Client: The target is a bacterial SRPBCC family protein, with this sequence: MQFSQEITVNLPRERFIELFDDPDNLKLWQQGLLSFEPVSGTPGEPGAVSRLLYKQGKGTMEMLETITRRELPEAFDGTYDAKGVHNICKNEFHDLAGTATRWVAHNTFEFSGFMKIIGLLFGSMFPKQSLRMMNNFKDFAEKHG

The starting minibinder is: SDEEDDAILKADNDGEAGYDEMMELKVERFVRFVRRVFGDSVTPEELQALIKIFREHAYVLRIFLQRFSFRKDQ

Modelled complex:
């Protein structure tokens, strides 16, 4: 499953990236995250793997983030792995006359095992939620910018 | 449908209070799928076993949906 989406954030690209790339902001715009723990590689660099832990009902669920490209301010890519799901997320940030940023997000989702049924039944929700998240970051960033 | 998708996403985004509602909406969609594919050939016991497997995997779905979720009152 592949989809691409874009929004315009009314901040200069440098300021956009300052807010986007700050790990202290992750919990402010990504709810449910309990911890972020480096696993291997140099944190923040391509090849770095981190374990993200999320609250799920009475338990927890982990996701592995692998940074695959860090070419800020233009690009930031990563992969995200959990049981039966592999997500490739590629982000582009385009400067708009020094006053705004066009953020383009490209997503690929690969499902395996039982998660193929989940992807079949609920896959149409992913573009809707991805766009909502991008707009929530926009609202956060423009309030703090 | 878009209305059903929006209901599931809204319930999922309402935090702990919405989590159980979100799960039941997802289970309802899964049950409709099982009935459509298998009709009456699925016993109540088999359906419950499939629902248990579904619930275990649906937490993975929530992680990827919540990764993109925000609270309105940041």

Consultant: Every structure and binding outcome here comes from computation rather than experiment.

Client: The first candidate combines Y19H in the binder's second helix with F54Y in its third. How does it fare?

Consultant: It is predicted to bind worse, so the parent sequence stays. Binder Tyr19 only grazes target Gln56, whereas binder Phe54 lies against target Phe114, Ile118 and Phe122. A hydroxyl may be unwelcome on that oily patch, but the candidate has no reliable pose, and this pair alone cannot assign blame.

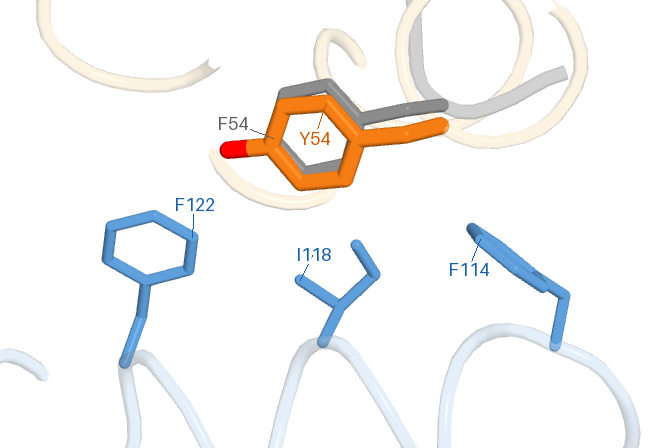
F54Y beside target Phe114, Ile118 and Phe122, with the old side chain gray, the new one orange and target residues blue. Dashes in these pictures mark polar contacts in a single prediction; some don't hold up in repeat predictions, and the text doesn't count them.

Client: What about L9T, in the first helix?

Consultant: The calculation disfavors it. Binder Leu9 rests on target Met125, Lys128 and Gln129. Threonine's placement is uncertain, but it is shorter and less suited to a helix, so it probably covers that surface poorly.

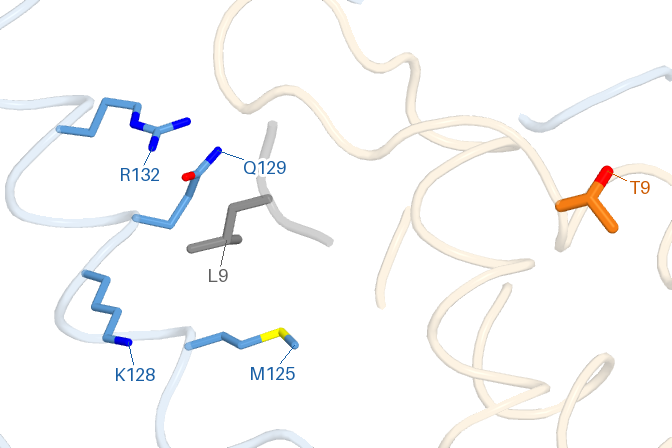
L9T laid onto the parent sequence's pose, near target Met125, Lys128 and Gln129.

Client: And L61R, in the third helix?

Consultant: That mutation is predicted to be harmful. Binder Leu61 nestles among target Ile118, Phe122 and Phe126. No dependable model emerges for arginine; the likely cost is burying a charge among side chains that cannot compensate for it.

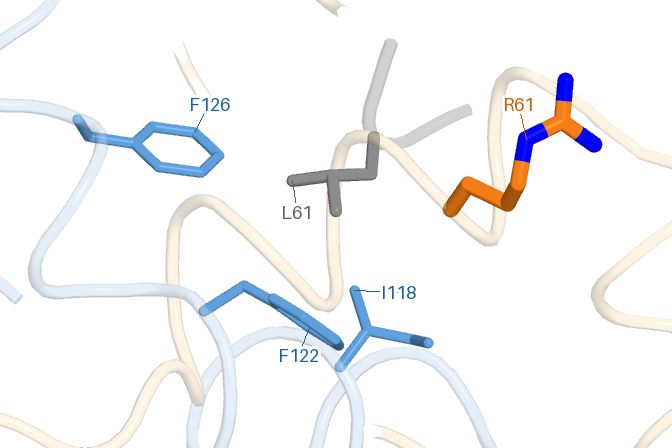
L61R laid onto the parent sequence's pose, with target Ile118, Phe122 and Phe126.

Client: Suppose I63Q in the third helix comes with Q74I at the C-terminus?

Consultant: The modelled interface deteriorates, and neither is kept. Binder Ile63 touches target Tyr54, Met61 and Met63, while binder Gln74 meets target Leu28. A polar amide may suit the methionine-rich patch badly, though the new arrangement is unresolved and either mutation could be responsible.

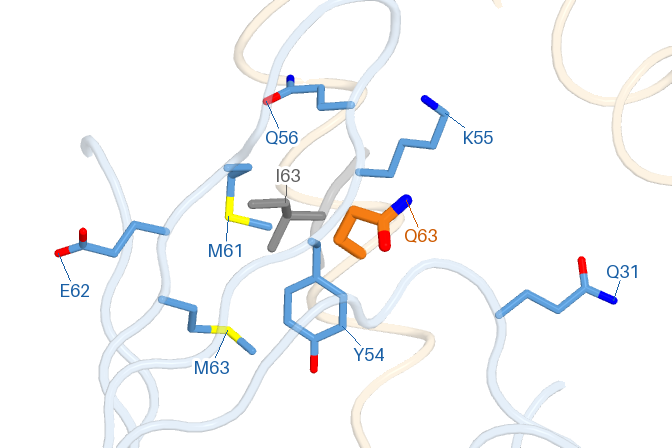
I63Q with target residues including Tyr54, Met61 and Met63.

Client: What does Y19Q do?

Consultant: It is predicted to be harmless but brings no gain, so the parent sequence stands. Binder Tyr19's glancing contact with target Gln56 disappears, and glutamine finds no lasting partner. The ring apparently contributes little in this setting.

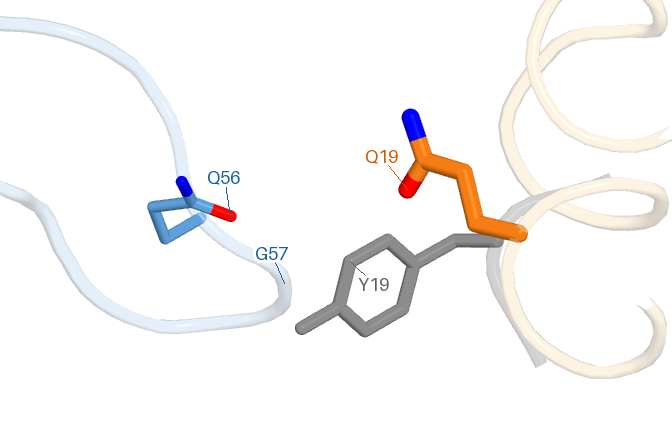
Y19Q near target Gln56 and Gly57.

Client: And F54Y by itself?

Consultant: It is predicted to bind worse, so this mutation could account for the first candidate's result. The model cannot place tyrosine with confidence. Since only a hydroxyl is added, I infer that target Phe114, Ile118 and Phe122 offer it too little room or no hydrogen-bond partner.

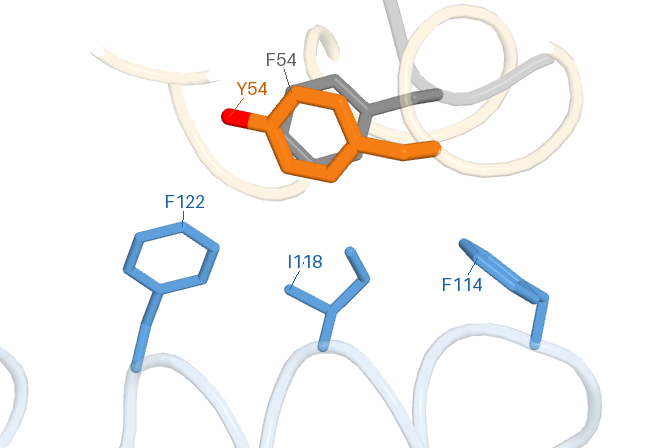
F54Y alone, with target Phe114, Ile118 and Phe122.

Client: How about L9H together with F64W in the third helix?

Consultant: This pair is disfavored by the calculation. Binder Phe64 fills a pocket lined by target Met63, Tyr80, Ala82, Val85, Asn87, Phe109 and Phe126. Tryptophan may be too large for it, and histidine may poorly replace binder Leu9 against target Met125. With both changed and no trustworthy pose, either explanation remains open.

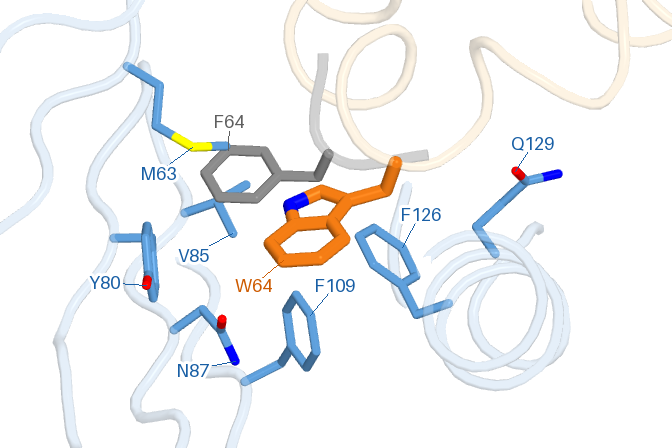
F64W among target Met63, Tyr80, Val85, Asn87, Phe109 and Phe126.

Client: What happens with E16D in the first loop and R29D in the second helix?

Consultant: Predicted binding is worse. Binder Glu16 has no persistent partner, but binder Arg29 hydrogen-bonds to the backbone of target Leu121 and lies along that residue and target Phe122. Aspartate has neither arginine's reach nor its side-chain donors. That makes R29D the likelier cause, although it is not isolated and the candidate's geometry is uncertain.

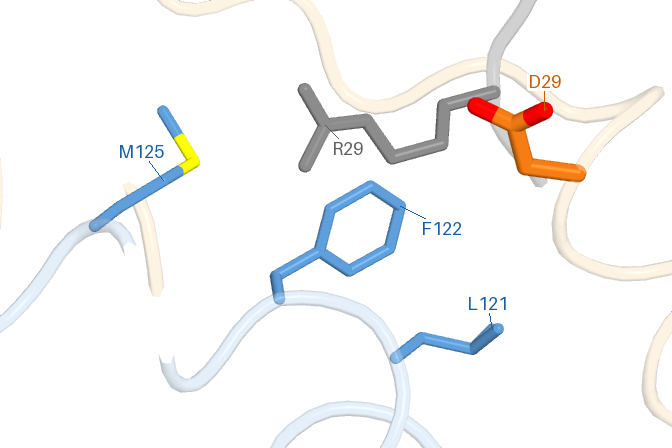
R29D beside target Leu121, Phe122 and Met125.

Client: How does R62L, in the third helix, compare?

Consultant: It is predicted to be harmful. Binder Arg62 leans on target Gln56, and leucine yields no convincing pose. A long polar side chain may suit this polar edge better, but that contact alone does not really explain the loss.

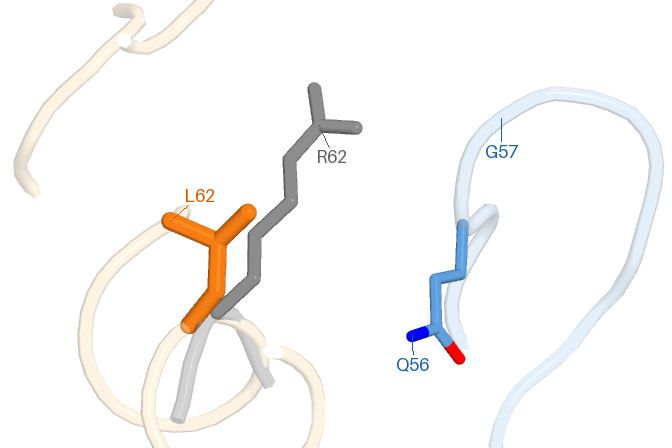
R62L near target Gln56 and Gly57.

Client: What about Y19N?

Consultant: The modelled interface is about as good as before, and the mutation is not carried forward. Asparagine gives up the faint contact with target Gln56. Elsewhere, binder His57 picks up target Ile118, while binder Val60 leaves target Lys83. As with glutamine, a smaller polar residue seems tolerated here.

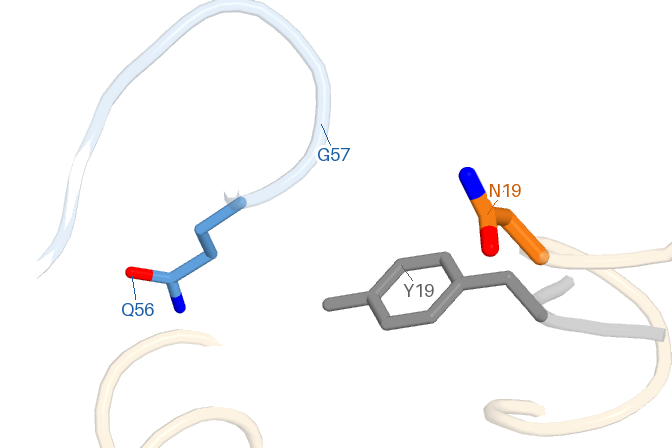
Y19N near target Gln56 and Gly57.

Client: How does F30M, in the second helix, turn out?

Consultant: It is disfavored by the calculation, so the parent sequence keeps phenylalanine. Binder Phe30 sits against target Phe114, Ile117 and Leu121, and the methionine candidate cannot be positioned with confidence. Methionine is also hydrophobic, but it is slimmer and more flexible, so it may cover this patch less well than a broad, rigid ring.

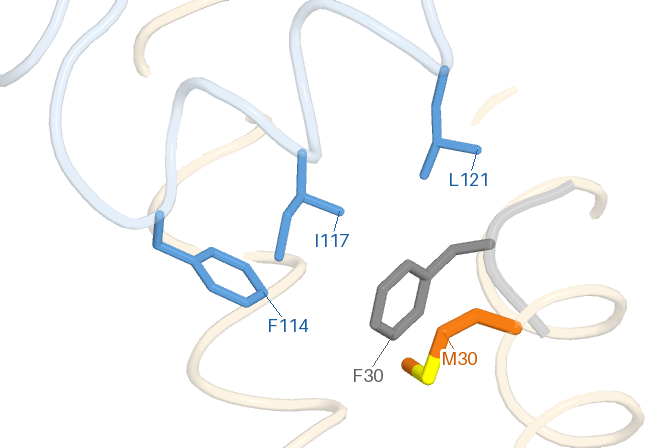
F30M beside target Phe114, Ile117 and Leu121.

Client: And I63L?

Consultant: The candidate is predicted to bind far better and becomes the parent sequence. Leucine touches the same target residues as isoleucine: Tyr54, Met61 and Met63. The additions lie elsewhere, as binder Phe68 reaches target Phe109 and Phe126, and binder His57 reaches target Ile118.

Leucine branches farther from the backbone and favors a helix more, which may let the third helix and the following loop settle more snugly. The His57 contact also appears with Y19N, without benefit, so the seating of Phe68 looks more significant.

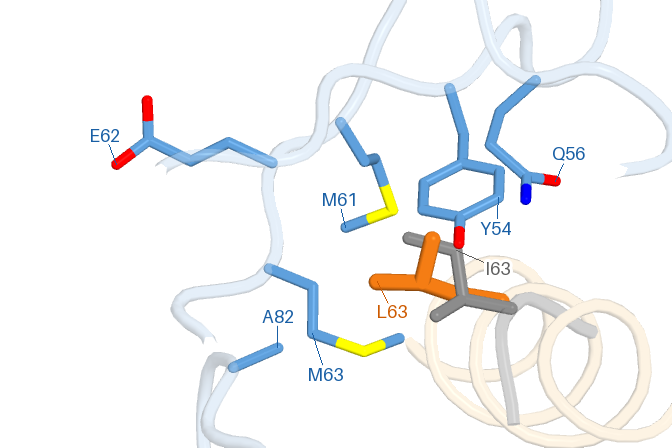
I63L with target residues including Tyr54, Met61 and Met63.

Client: On that parent sequence, what does D5W in the first helix do?

Consultant: The modelled interface deteriorates sharply, so aspartate stays. Binder Asp5 hydrogen-bonds to target Ser124, touches target Met125 and forms a salt bridge with target Lys128. Tryptophan cannot be placed reliably. It removes the charge and adds a bulky ring, which together may unseat this end of the helix.

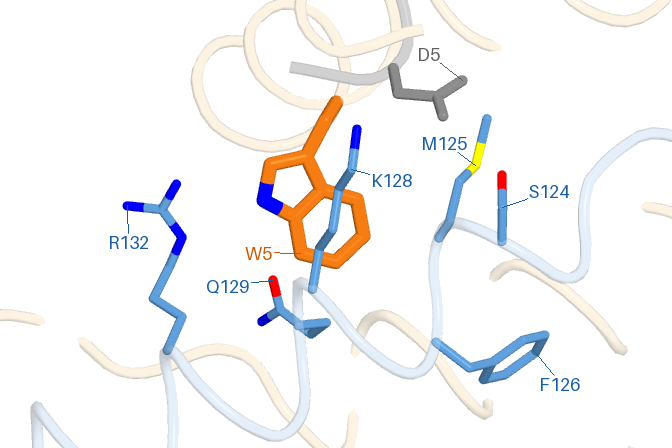
D5W beside target Ser124, Met125 and Lys128.

Client: What about D12V in the first helix with R71N in the tail?

Consultant: The calculation favors the pair, and both enter the parent sequence. Binder Asp12 brushes target Gln31, and valine lightly touches target Gln129 as well. Binder Asn71 keeps arginine's backbone hydrogen bond to target Leu28 but no longer rests on target Gln31. Meanwhile, binder Tyr59 gains a backbone hydrogen bond to target Gln56, and binder Asp5 loses its salt bridge. These mixed changes do not clearly explain the gain, and neither mutation can take sole credit.

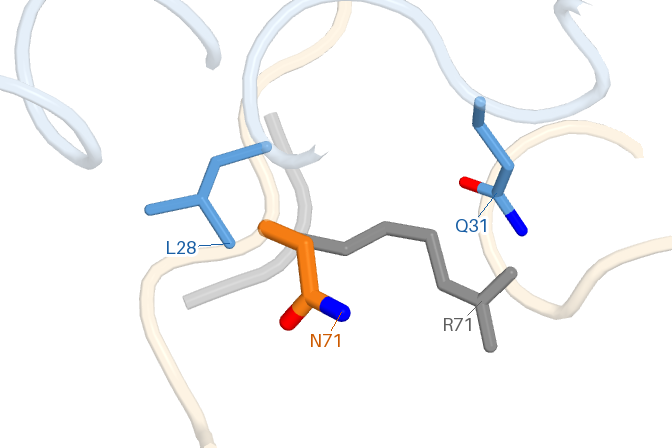
R71N with target Leu28 and Gln31.

Client: How does Y59K, in the third helix, fare?

Consultant: It is predicted to be helpful and is carried forward. Binder Lys59 retains the backbone hydrogen bond to target Gln56 and adds contact with target Met61, plausibly through its hydrocarbon stem. Binder Tyr19 now hydrogen-bonds to target Gln56 and sits against it and Gly57. These gains seem to outweigh the loss of binder Arg29's packing against target Leu121 and binder Arg67's hydrogen bond to target Asn87.

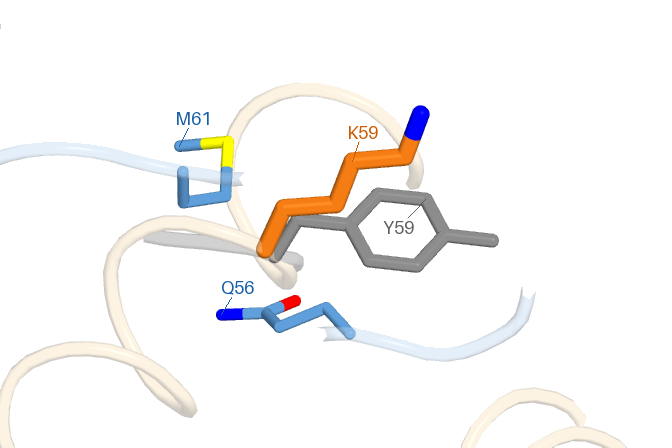
Y59K beside target Gln56 and Met61.

Client: Suppose N13D in the first helix is paired with F70P in the tail?

Consultant: That candidate is predicted to bind worse and is set aside. Binder Asp13 trades asparagine's hydrogen bond to target Gln129 for a salt bridge with target Arg132 and a backbone hydrogen bond to target Gln31. Binder Phe70 spreads across target Leu28, Trp29, Asn136, Phe137 and Phe140, whereas proline only skims the area. Binder Phe68 also loses target Asn107, Phe109 and Phe126. Lost aromatic packing probably outweighs the new polar contacts, though the mutations are not separated.

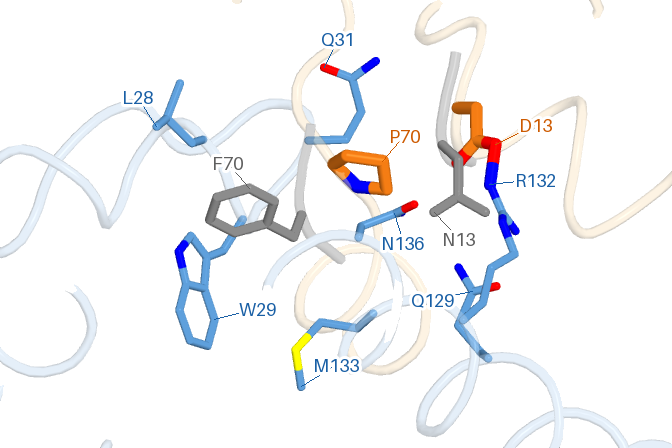
F70P and N13D with target Leu28, Trp29, Gln31, Gln129, Arg132 and Asn136.

Client: And L63F with Q66M, both in the third helix?

Consultant: They are strongly disfavored by the calculation, and neither is kept. Binder Phe63 meets the same target residues as leucine, but with more bulk. Binder Gln66 hydrogen-bonds to target Gln56 and the backbones of target Gln31 and Lys55; methionine loses those bonds and simply lies against target Gln30, Gln31 and Tyr54. Binder Lys59 also parts from target Met61. Crowding, the missing hydrogen bonds or both could be responsible.

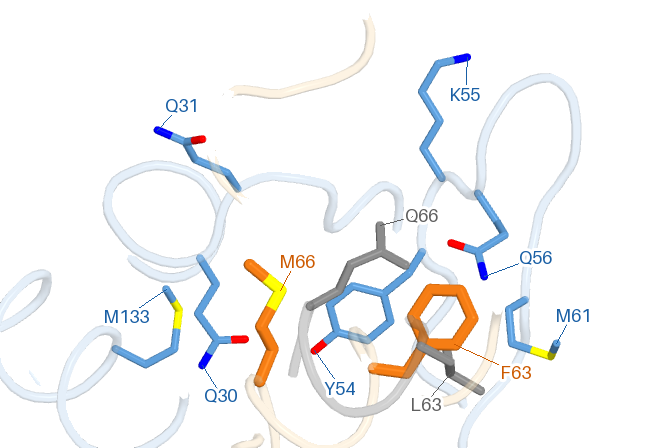
L63F and Q66M with target Gln30, Gln31, Tyr54, Lys55, Gln56 and Met61.

Client: What does R67L, at the end of that helix, do?

Consultant: Predicted binding is essentially unchanged, so the parent sequence keeps arginine. Leucine preserves the contacts with target Met63 and Tyr80, drops the hydrogen bond to Tyr80 and adds contact with target Gln30. This suggests that packing matters more here than charge.

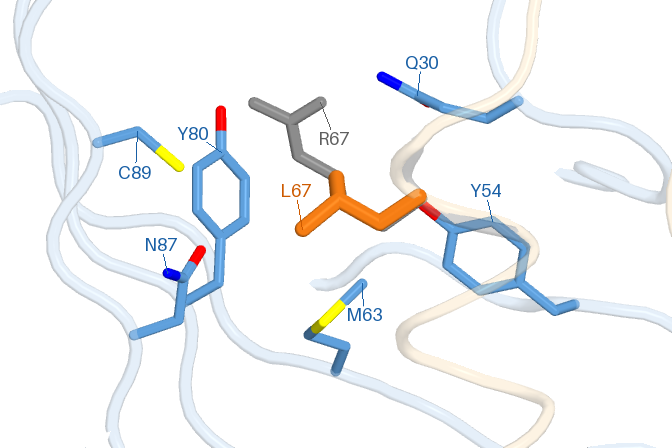
R67L near target Gln30, Met63 and Tyr80.

Client: Which design is best overall?

Consultant: The one carrying I63L, D12V, R71N and Y59K. It is predicted to bind far better than the start, with a confidently modelled interface. Its sequence is: SDEEDDAILKAVNDGEAGYDEMMELKVERFVRFVRRVFGDSVTPEELQALIKIFREHAKVLRLFLQRFSFNKDQ

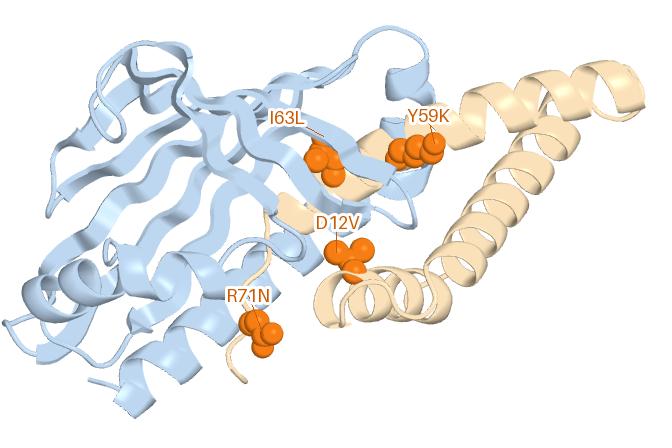
The whole final complex, with the target pale blue, the binder pale orange and side chains that differ from the start as orange spheres.

Client: What does this target want from a binder?

Consultant: The predictions favor a closely fitted hydrophobic face on the third helix. Binder Phe54 and Leu61 cover the patch around target Ile118 and Phe122, and binder Phe64 fills the pocket by target Tyr80 and Phe109. At binder position 63, leucine is much preferred to isoleucine. Binder Leu9 and Phe30 extend the nonpolar surface, while Phe68 and Phe70 appear to anchor the tail.

Around that core, the favored binder keeps polar side chains at Asp5, Arg29, Arg62 and Gln66, with lysine at 59 and Val12 and Asn71 as a pair. Positions 19 and 67 tolerate the single replacements tried, although those at 19 precede its closer contact with target Gln56.

The predictions argue against adding a charge or hydroxyl to the oily core, swapping binder Leu9 for threonine or Phe30 for methionine, and putting hydrophobic residues in place of Asp5 or Arg62. Larger rings at binder positions 63 and 64, and proline at 70, also look risky, though that evidence comes only from paired mutations.